How can a small protein grip a surface where oily and aromatic side chains lie among charged groups and exposed backbone? Covering the oily parts releases water, but any polar group covered along with them needs a new partner. The target here is a copper amine oxidase-like N-terminal domain-containing protein from Anaerotignum, and the binder is a 70-residue minibinder.

Target sequence: MQVLKEDFIVLEQFYPNAQIDSQQICLSLNNNTLTVNGIEKSVRVSPYISENGYVMLPLRELATALPNLEVAWDKERNTACLYTADRWHDLLAEIPLESQTASFHGQPLALREPATEKDGRTFLSLRDAANICGIRNSEITWDAETQTVRIDKDFITYT

Starting binder: QWRIYISFANTESKEPAEEVLKEFKEILKKLKPEDVDEEERREKFRELAKKYAEKGVYVFFNFEVEEREQ

In silico complex, binder last:
Amino acid sequence: MQVLKEDFIVLEQFYPNAQIDSQQICLSLNNNTLTVNGIEKSVRVSPYISENGYVMLPLRELATALPNLEVAWDKERNTACLYTADRWHDLLAEIPLESQTASFHGQPLALREPATEKDGRTFLSLRDAANICGIRNSEITWDAETQTVRIDKDFITYT
Amino acid sequence: QWRIYISFANTESKEPAEEVLKEFKEILKKLKPEDVDEEERREKFRELAKKYAEKGVYVFFNFEVEEREQ
Repeated sequence: MQVLKEDFIVLEQFYPNAQIDSQQICLSLNNNTLTVNGIEKSVRVSPYISENGYVMLPLRELATALPNLEVAWDKERNTACLYTADRWHDLLAEIPLESQTASFHGQPLALREPATEKDGRTFLSLRDAANICGIRNSEITWDAETQTVRIDKDFITYT
Repeated sequence: QWRIYISFANTESKEPAEEVLKEFKEILKKLKPEDVDEEERREKFRELAKKYAEKGVYVFFNFEVEEREQ
């Protein structure tokens, strides 16, 4: 957060309409509802806990809740792919199903759990999904009482 | 119109994020919006993101979105 505020001041010199945008995302275990900025949406899947104790998040639903990411499925390689959500459509990450290795900008990434298919969706552990989607640990809160993952993600946006 | 989104992940230390933002600022100084090809600016920021991916720092830039998604 502090780093973004300092850069907001510098970027205003070049982009006078720069602002910090926030996305508040909530997902709960055994709950097919995703909340974005307080607005509930029905989703086909819910987070679950793996046998190794990791909270597993559905990649597509998480990435779609973020304004800067687009997810596509590569059927031939059984791979989820993340792209920039802009006209350039640059490849950011590749996540093959059942693999413990993904890639980000061509660099291999070890996953804590294999990318797992469940109910037609690709799931990653919370930390791995967050890394691939650009979410810092300080932006994540786990509430064990409500079994809810809360993400408070800030962006610097220039228009 | 276009938008730039800057996001950082996978770092609990300010030092890598401060280094990335310092380089980002230098690129902005050299490649002002009125003076440069958008593709040249995009390529420099992609190079920056790739450089830090090799260090395990996840950096995200988006350029030029015709409609803002929200």

All structures and binding changes come from a computational model judging predicted interfaces, and none is measured. Each candidate carries swaps in the binder and is compared with the current lead, initially the starting design.

## Candidate 1

If you try phenylalanine in place of Arg41, glutamine in place of Arg46 and methionine in place of Phe63, what would you anticipate? Essentially no change in predicted binding.

Gln46 trades a salt bridge to the target's Asp90 for a hydrogen bond. Met63 retains the backbone hydrogen bond to the target's Asp86, and position 41 has no steady contact either way. The starting design stays.

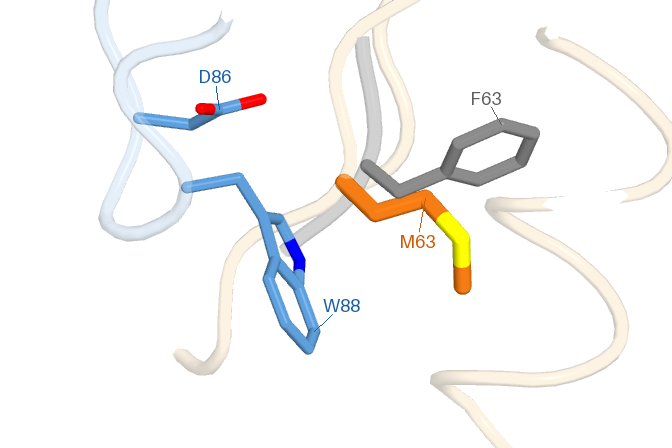
Methionine in place of Phe63 near Asp86 and Trp88, with the old side chain gray, the new one orange and target residues blue. Dashes in these pictures mark polar contacts in a single prediction; the text counts only contacts that most of the models share.

## Candidate 2

Does lysine in place of Arg3, with histidine in place of Arg42, weaken binding? No, it is predicted to strengthen it.

Lys3 still rests on the target's Thr157. His42, in the second helix, stays against the target's Trp88 and meets Asp90 through a hydrogen bond instead of a salt bridge. The binder's Ile4 gains a backbone hydrogen bond with the target's Tyr158, so better strand pairing may contribute. Both swaps enter the current lead.

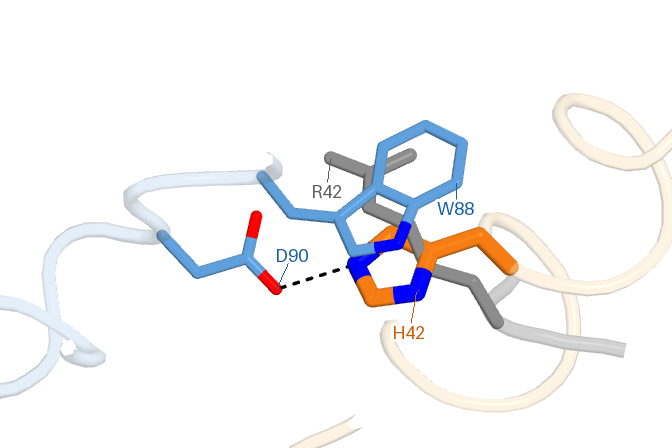
Histidine in place of Arg42, beside the target's Trp88 and Asp90.

## Candidate 3

Tighter or looser after glutamine in place of Glu18 and phenylalanine in place of Glu38? Looser, the model predicts.

Gln18 removes a like charge near the target's Glu6. However, Phe38 gives up a salt bridge to the target's Arg87 and only grazes Trp88, and the backbone bond from the binder's Ile4 disappears. These losses probably outweigh any relief from repulsion, and the pair is dropped.

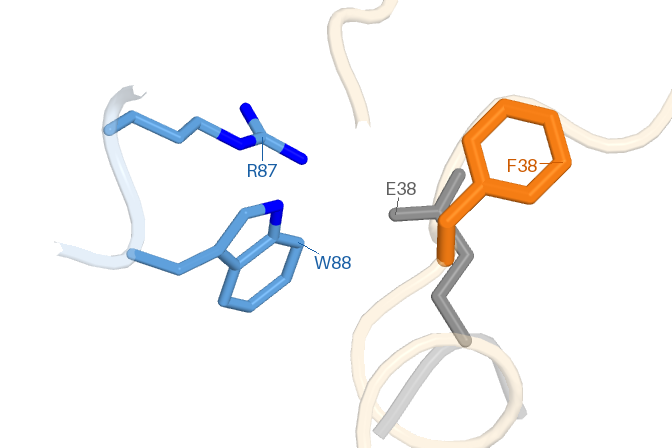
Phenylalanine in place of Glu38, near the target's Arg87 and Trp88.

## Candidate 4

Could you say whether phenylalanine in place of Leu21, with aspartate in place of Glu39, is favourable? It is predicted to be neutral.

Phe21, in the first helix, adds the target's Ile156 to an existing contact with Asp7. Asp39 goes from leaning on the target's Trp88 to hydrogen bonding with it and forming a salt bridge with Arg87. The added contacts bring no evident gain, so neither swap is kept.

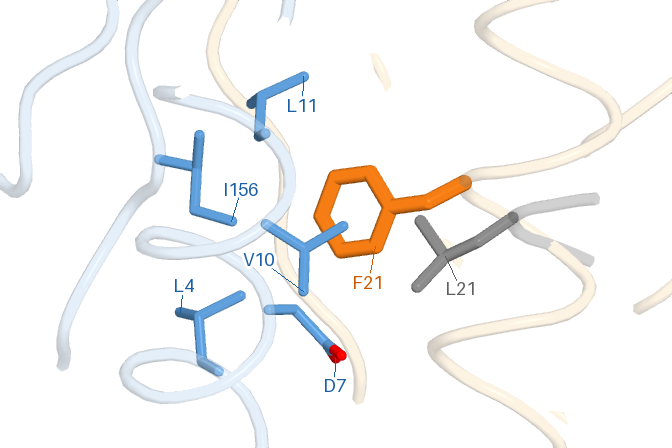
Phenylalanine in place of Leu21, near the target's Asp7, Leu11 and Ile156.

## Candidate 5

What would you expect from asparagine in place of Ala9 and leucine in place of Lys29? Much the same computed binding.

Ala9 nestles against the target's Asn131 and Gly134, whereas Asn9 hydrogen bonds to Asn131. Position 29 moves from the target's Phe14 to Val10. These look like even trades, and the current lead stands.

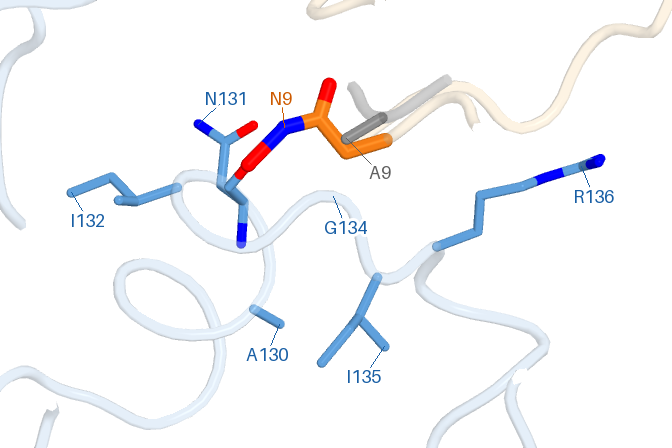
Asparagine in place of Ala9, near the target's Asn131 and Gly134.

## Candidate 6

Does aspartate in place of Asn10, with phenylalanine in place of Tyr58, weaken binding? No, predicted binding looks unaffected.

Asp10 only skims the target's Asn131 and its neighbours, where Asn10 sits more closely. On the second strand, Phe58 preserves the tyrosine's contacts with the target's Phe104, Leu109 and Asn131, suggesting that the hydroxyl is dispensable. Neither swap is adopted.

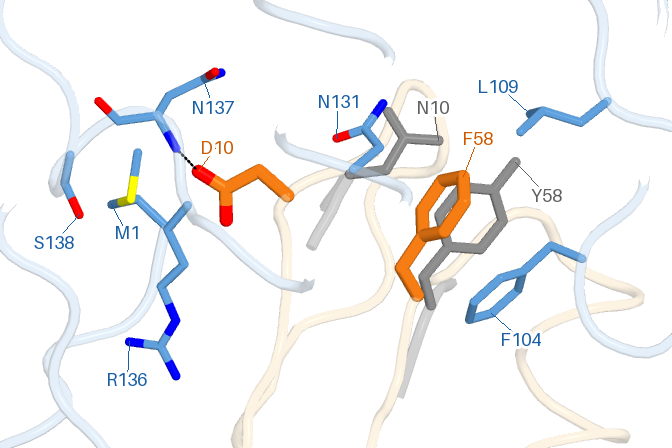
Phenylalanine in place of Tyr58 and aspartate in place of Asn10, with the target's Phe104, Leu109, Asn131 and Arg136.

## Candidate 7

Is binding tighter or looser with arginine in place of both Asn62 and Glu64? Looser, by prediction.

Arg62 keeps the hydrogen bond to the backbone of the target's Asn68 and also reaches Thr84. Arg64 forfeits a salt bridge to the target's Arg87, and the binder's Phe63 loses its backbone bond to Asp86. Positive charge near Arg87 is a plausible cause, and the pair is discarded.

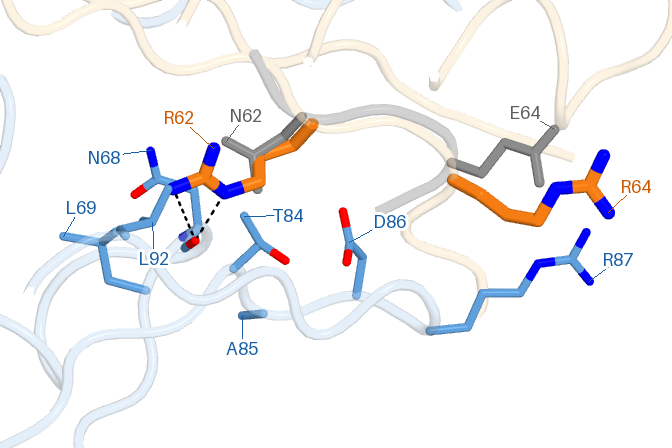
Arginine in place of Asn62 and Glu64, near the target's Asn68, Thr84, Asp86 and Arg87.

## Candidate 8

Is glutamate in place of Trp2, with tyrosine in place of Leu28, a favourable change? Yes, the predicted gain is large.

The binder shifts on the target. Trp2 and Leu28 both lie against the target's Tyr15 beforehand; afterwards, Glu2 merely brushes Tyr158 and Thr159, while Tyr28 settles on them. The binder's Phe24 also reaches Tyr158, and its Leu21 meets the target's Phe14. Aromatic packing around the target's tail may explain the gain, though neither swap is tested alone. This becomes the current lead.

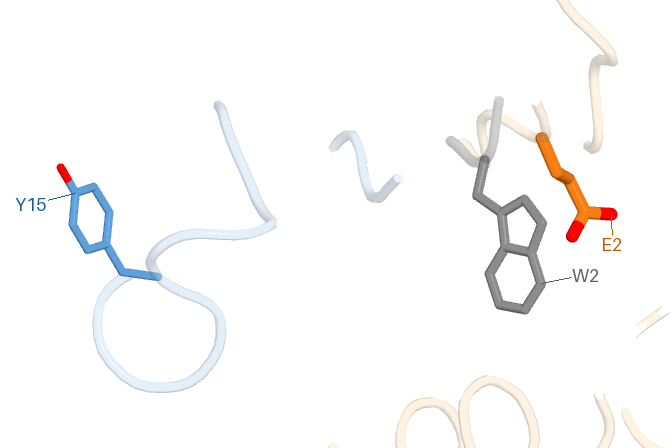
Glutamate in place of Trp2, with the target's Tyr15.

## Candidate 9

If you try methionine in place of Lys25 and arginine in place of Lys29, what would you anticipate? A decline in predicted binding.

Met25 lies against the target's Tyr15 and Tyr158, where the lysine makes only glancing contacts. Position 29 has no lasting partner before or after. The binder's Leu21 slips from the target's Phe14 to Leu11, hinting at a less suitable seat for the first helix. The current lead holds.

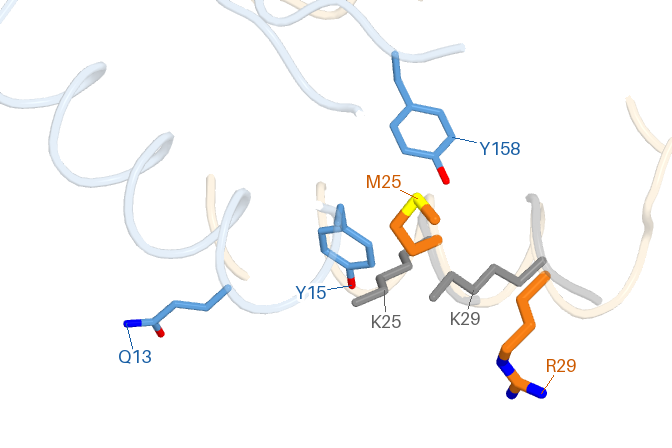
Methionine in place of Lys25 and arginine in place of Lys29, near the target's Gln13, Tyr15 and Tyr158.

## Candidate 10

Does arginine in place of Glu39, with leucine in place of Phe63, weaken binding? Yes, sharply, in the model.

Arg39 still touches the target's Trp88 but brings positive charge near Arg87. Leu63 keeps its backbone bond to the target's Asp86 yet loses contact with Trp88. Farther off, the binder's Asn10 loses its hydrogen bonding to the target's Asn131. Either swap could be responsible, and both are dropped.

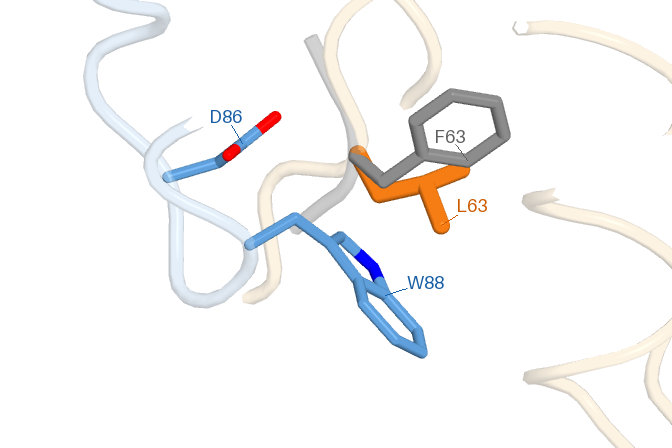
Leucine in place of Phe63, beside the target's Asp86 and Trp88.

## Candidate 11

Tighter or looser after tyrosine in place of both Glu12 and Phe63? Much looser, as computed.

Glu12, in a loop, hydrogen bonds to the target's Asn137 and Ser138, while Tyr12 finds no steady partner. Tyr63 preserves the contacts with the target's Asp86 and Trp88. The loop therefore seems the likelier source of trouble, especially as the binder's Asn10 again loses its bonds to Asn131. Neither swap is retained.

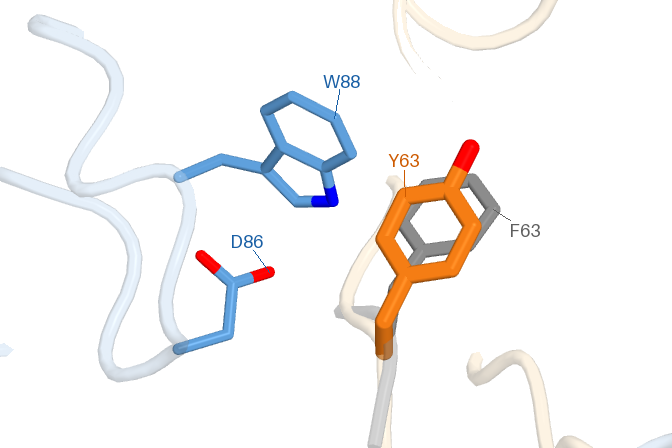
Tyrosine in place of Phe63, beside the target's Asp86 and Trp88.

## Candidate 12

Could you say whether serine in place of the binder's Phe8, with tryptophan in place of Lys29, is favourable? No, it is predicted to be strongly unfavourable.

Ser8 hydrogen bonds to the target's Arg136, which the phenylalanine only grazes, and Trp29 finds the target's Tyr15 and Tyr158. These new contacts do not explain the decline. Losses elsewhere might: the binder's Ser7 leaves the target's Phe155, and its Asn10 stops bonding to Asn131. The current lead stays.

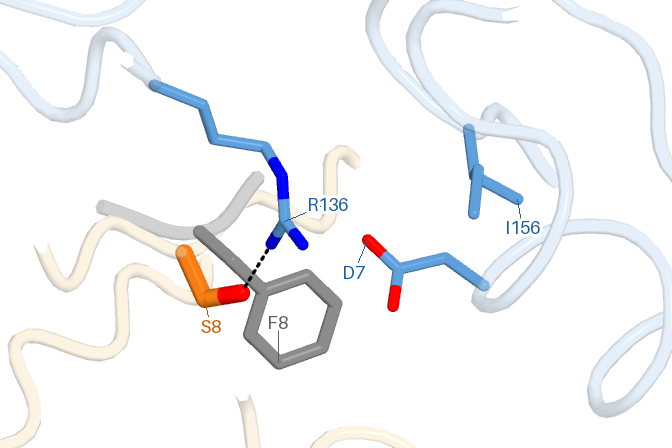
Serine in place of Phe8, near the target's Asp7, Arg136 and Ile156.

## Candidate 13

What would you anticipate from leucine in place of Phe24 and glutamine in place of Tyr58? A large predicted decline.

Position 24 leaves the target's Tyr158 for Leu11. Gln58 still touches the target's Phe104 but loses Leu109 and Asn131. A flexible amide probably covers this largely oily patch less well than a ring, although the swap at 24 may share the blame. Both are set aside.

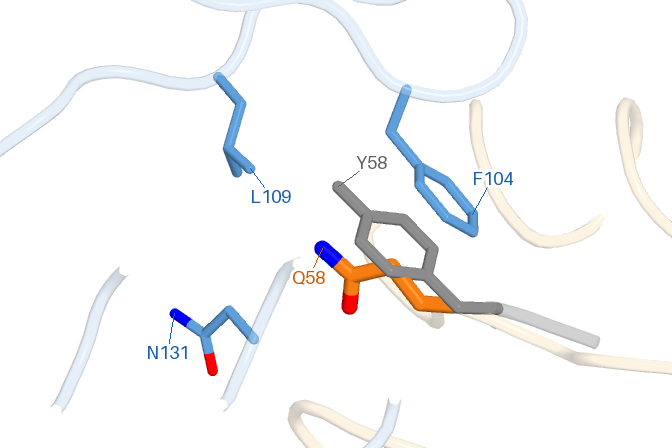
Glutamine in place of Tyr58, near the target's Phe104, Leu109 and Asn131.

## Candidate 14

Does valine in place of Ala49, with aspartate in place of Lys50, weaken binding? Yes, the modelled loss is large.

Ala49 fits against the target's His105, but the bulkier Val49 hardly reaches it, and Asp50 loses the lysine's faint touch there. The binder's Glu39 also leaves the target's Trp88. Both residues are less comfortable in helices than those they replace, so the second helix may be unsettled. The pair is dropped.

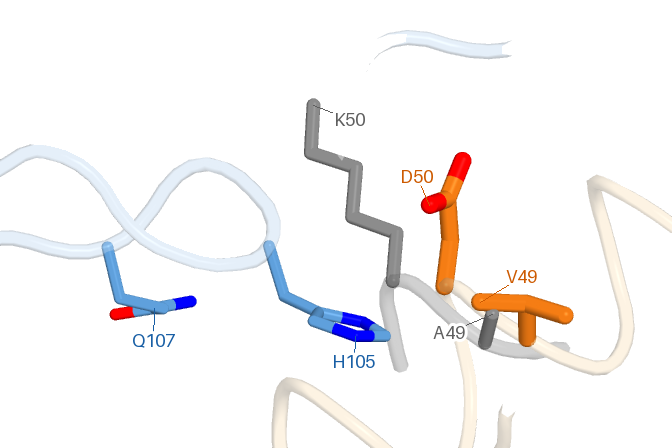
Valine in place of Ala49 and aspartate in place of Lys50, near the target's His105 and Gln107.

## Candidate 15

Tighter or looser after methionine in place of Tyr5, valine in place of the binder's Phe8 and isoleucine in place of Phe60? Tighter, the model predicts.

Met5 adds the target's Pro67 to its contact with Phe155, and Val8 makes a backbone hydrogen bond to the target's Arg136. Ile60 covers less than the ring but retains the target's Leu69, Leu92 and Cys133. The binder's Ala9 and Thr11 engage Arg136 and Asn137, while its Asn10 loses the backbone bond to Asn131.

Valine and isoleucine suit strands, which may help them seat, but no single swap can be credited. All three join the current lead.

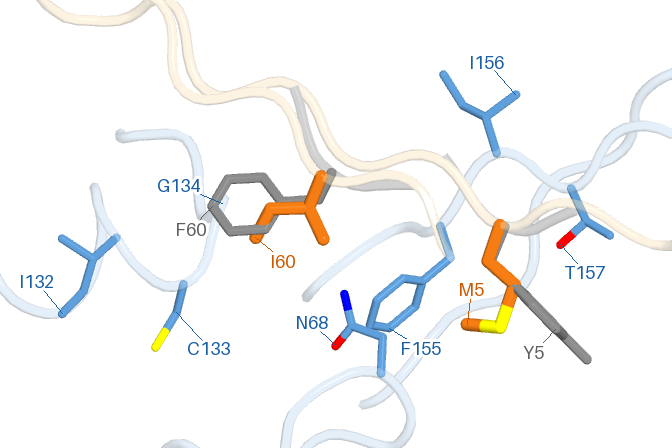
Isoleucine in place of Phe60 and methionine in place of Tyr5, near the target's Asn68, Cys133 and Phe155.

## Candidate 16

Is glutamate in place of Met5, with asparagine in place of Leu21, a favourable change? No, the prediction is unfavourable.

Glu5 gains a hydrogen bond to the target's Thr157 but loses Pro67. Asn21 gives up leucine's snug fit against the target's Phe8, Phe14 and Ile156, and the binder's Ile6 loses its backbone pairing with Ile156. Polar groups seem poorly matched to these oily surroundings, and neither is kept.

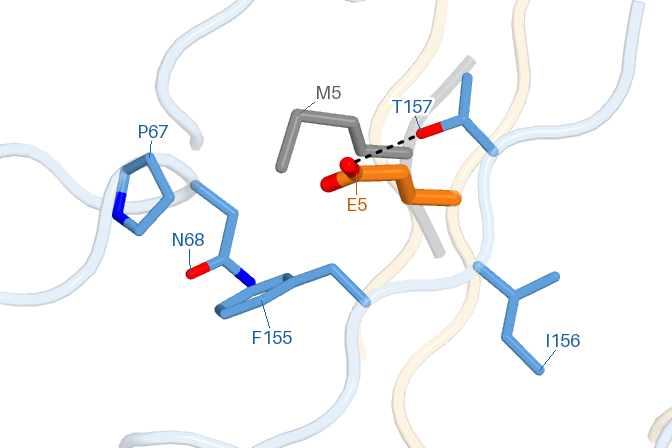
Glutamate in place of Met5, near the target's Pro67, Phe155 and Thr157.

## Candidate 17

If you try lysine in place of Glu12 and phenylalanine in place of Arg46, what would you expect? A decline in computed binding.

In the current lead, Glu12 forms a salt bridge with the target's Arg112, touches Arg127 and hydrogen bonds to Asn131. Lys12 loses all of this, perhaps repelled by the arginines. Phe46 touches the target's Asp90 and His105 but cannot pair with the acid as arginine or glutamine can. Both swaps are dropped.

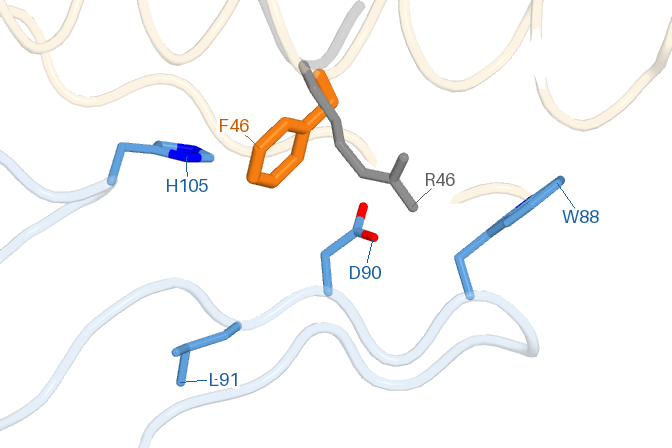
Phenylalanine in place of Arg46, near the target's Asp90 and His105.

## Candidate 18

Do aspartate in place of Glu12, arginine in place of Tyr28 and valine in place of Ala53 weaken binding? No, predicted binding looks unaffected.

Asp12 loses the bridge to the target's Arg112 and only skims Asn137 and Ser138. Arg28 exchanges ring packing for a hydrogen bond to the backbone of the target's Thr159. Val53 adds the target's Phe104 and Gln107 to its His105 contact. Gains may offset losses, and the current lead stands.

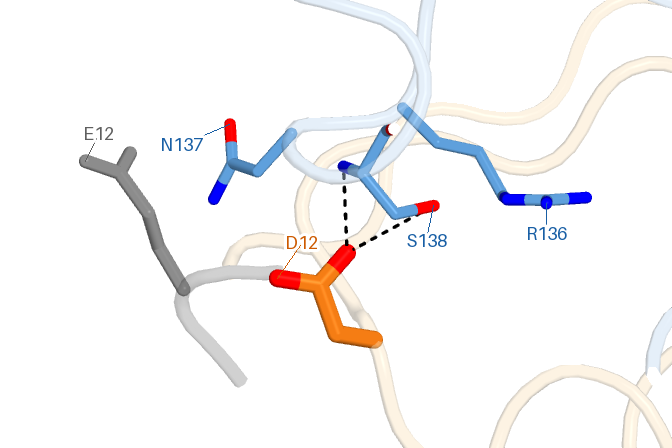
Aspartate in place of Glu12, with the old binder laid onto the new pose, near the target's Arg136, Asn137 and Ser138.

## What this target wants

The best design is candidate 15, which also carries the swaps from candidates 2 and 8. It is predicted to bind far better than the start, with a confidently modelled interface.

Final binder: QEKIMISVANTESKEPAEEVLKEFKEIYKKLKPEDVDEEERHEKFRELAKKYAEKGVYVIFNFEVEEREQ

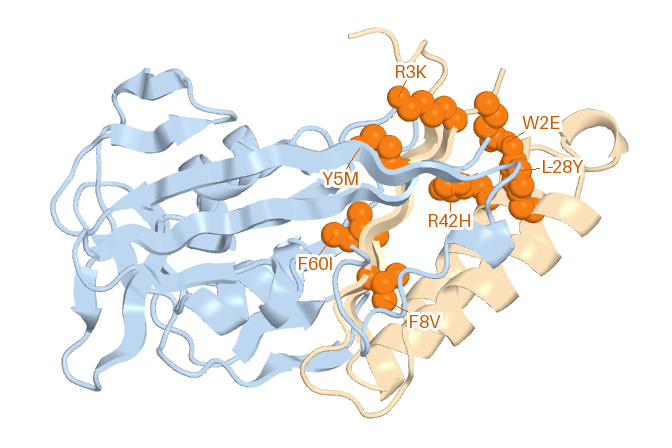
The whole final complex, with the target pale blue, the binder pale orange and side chains that differ from the start as orange spheres.

The predictions favour a first strand whose Ile4, Ile6 and Val8 make backbone hydrogen bonds to the target's Tyr158, Ile156 and Arg136. They favour nonpolar side chains at binder positions 5, 21 and 60, and rings at 24, against the target's Tyr158, and 58, against Phe104 and Leu109. The binder's Tyr28 arrives with the largest predicted gain, though arginine is tolerated there alongside other swaps. Phe63 and Ala49 are worth keeping against the target's Trp88 and His105.

Among polar contacts, the model prefers acids at binder positions 38, 39 and 64 near the target's Arg87, an acid at 12, and hydrogen bond donors at 42 and 46 facing the target's Asp90.

Because the swaps come in groups, these preferences are inferences. The predictions argue against reversing those acidic charges, making the oily contacts polar, or putting valine and aspartate together at 49 and 50. They also give little reason to add a local contact at the expense of the fit elsewhere.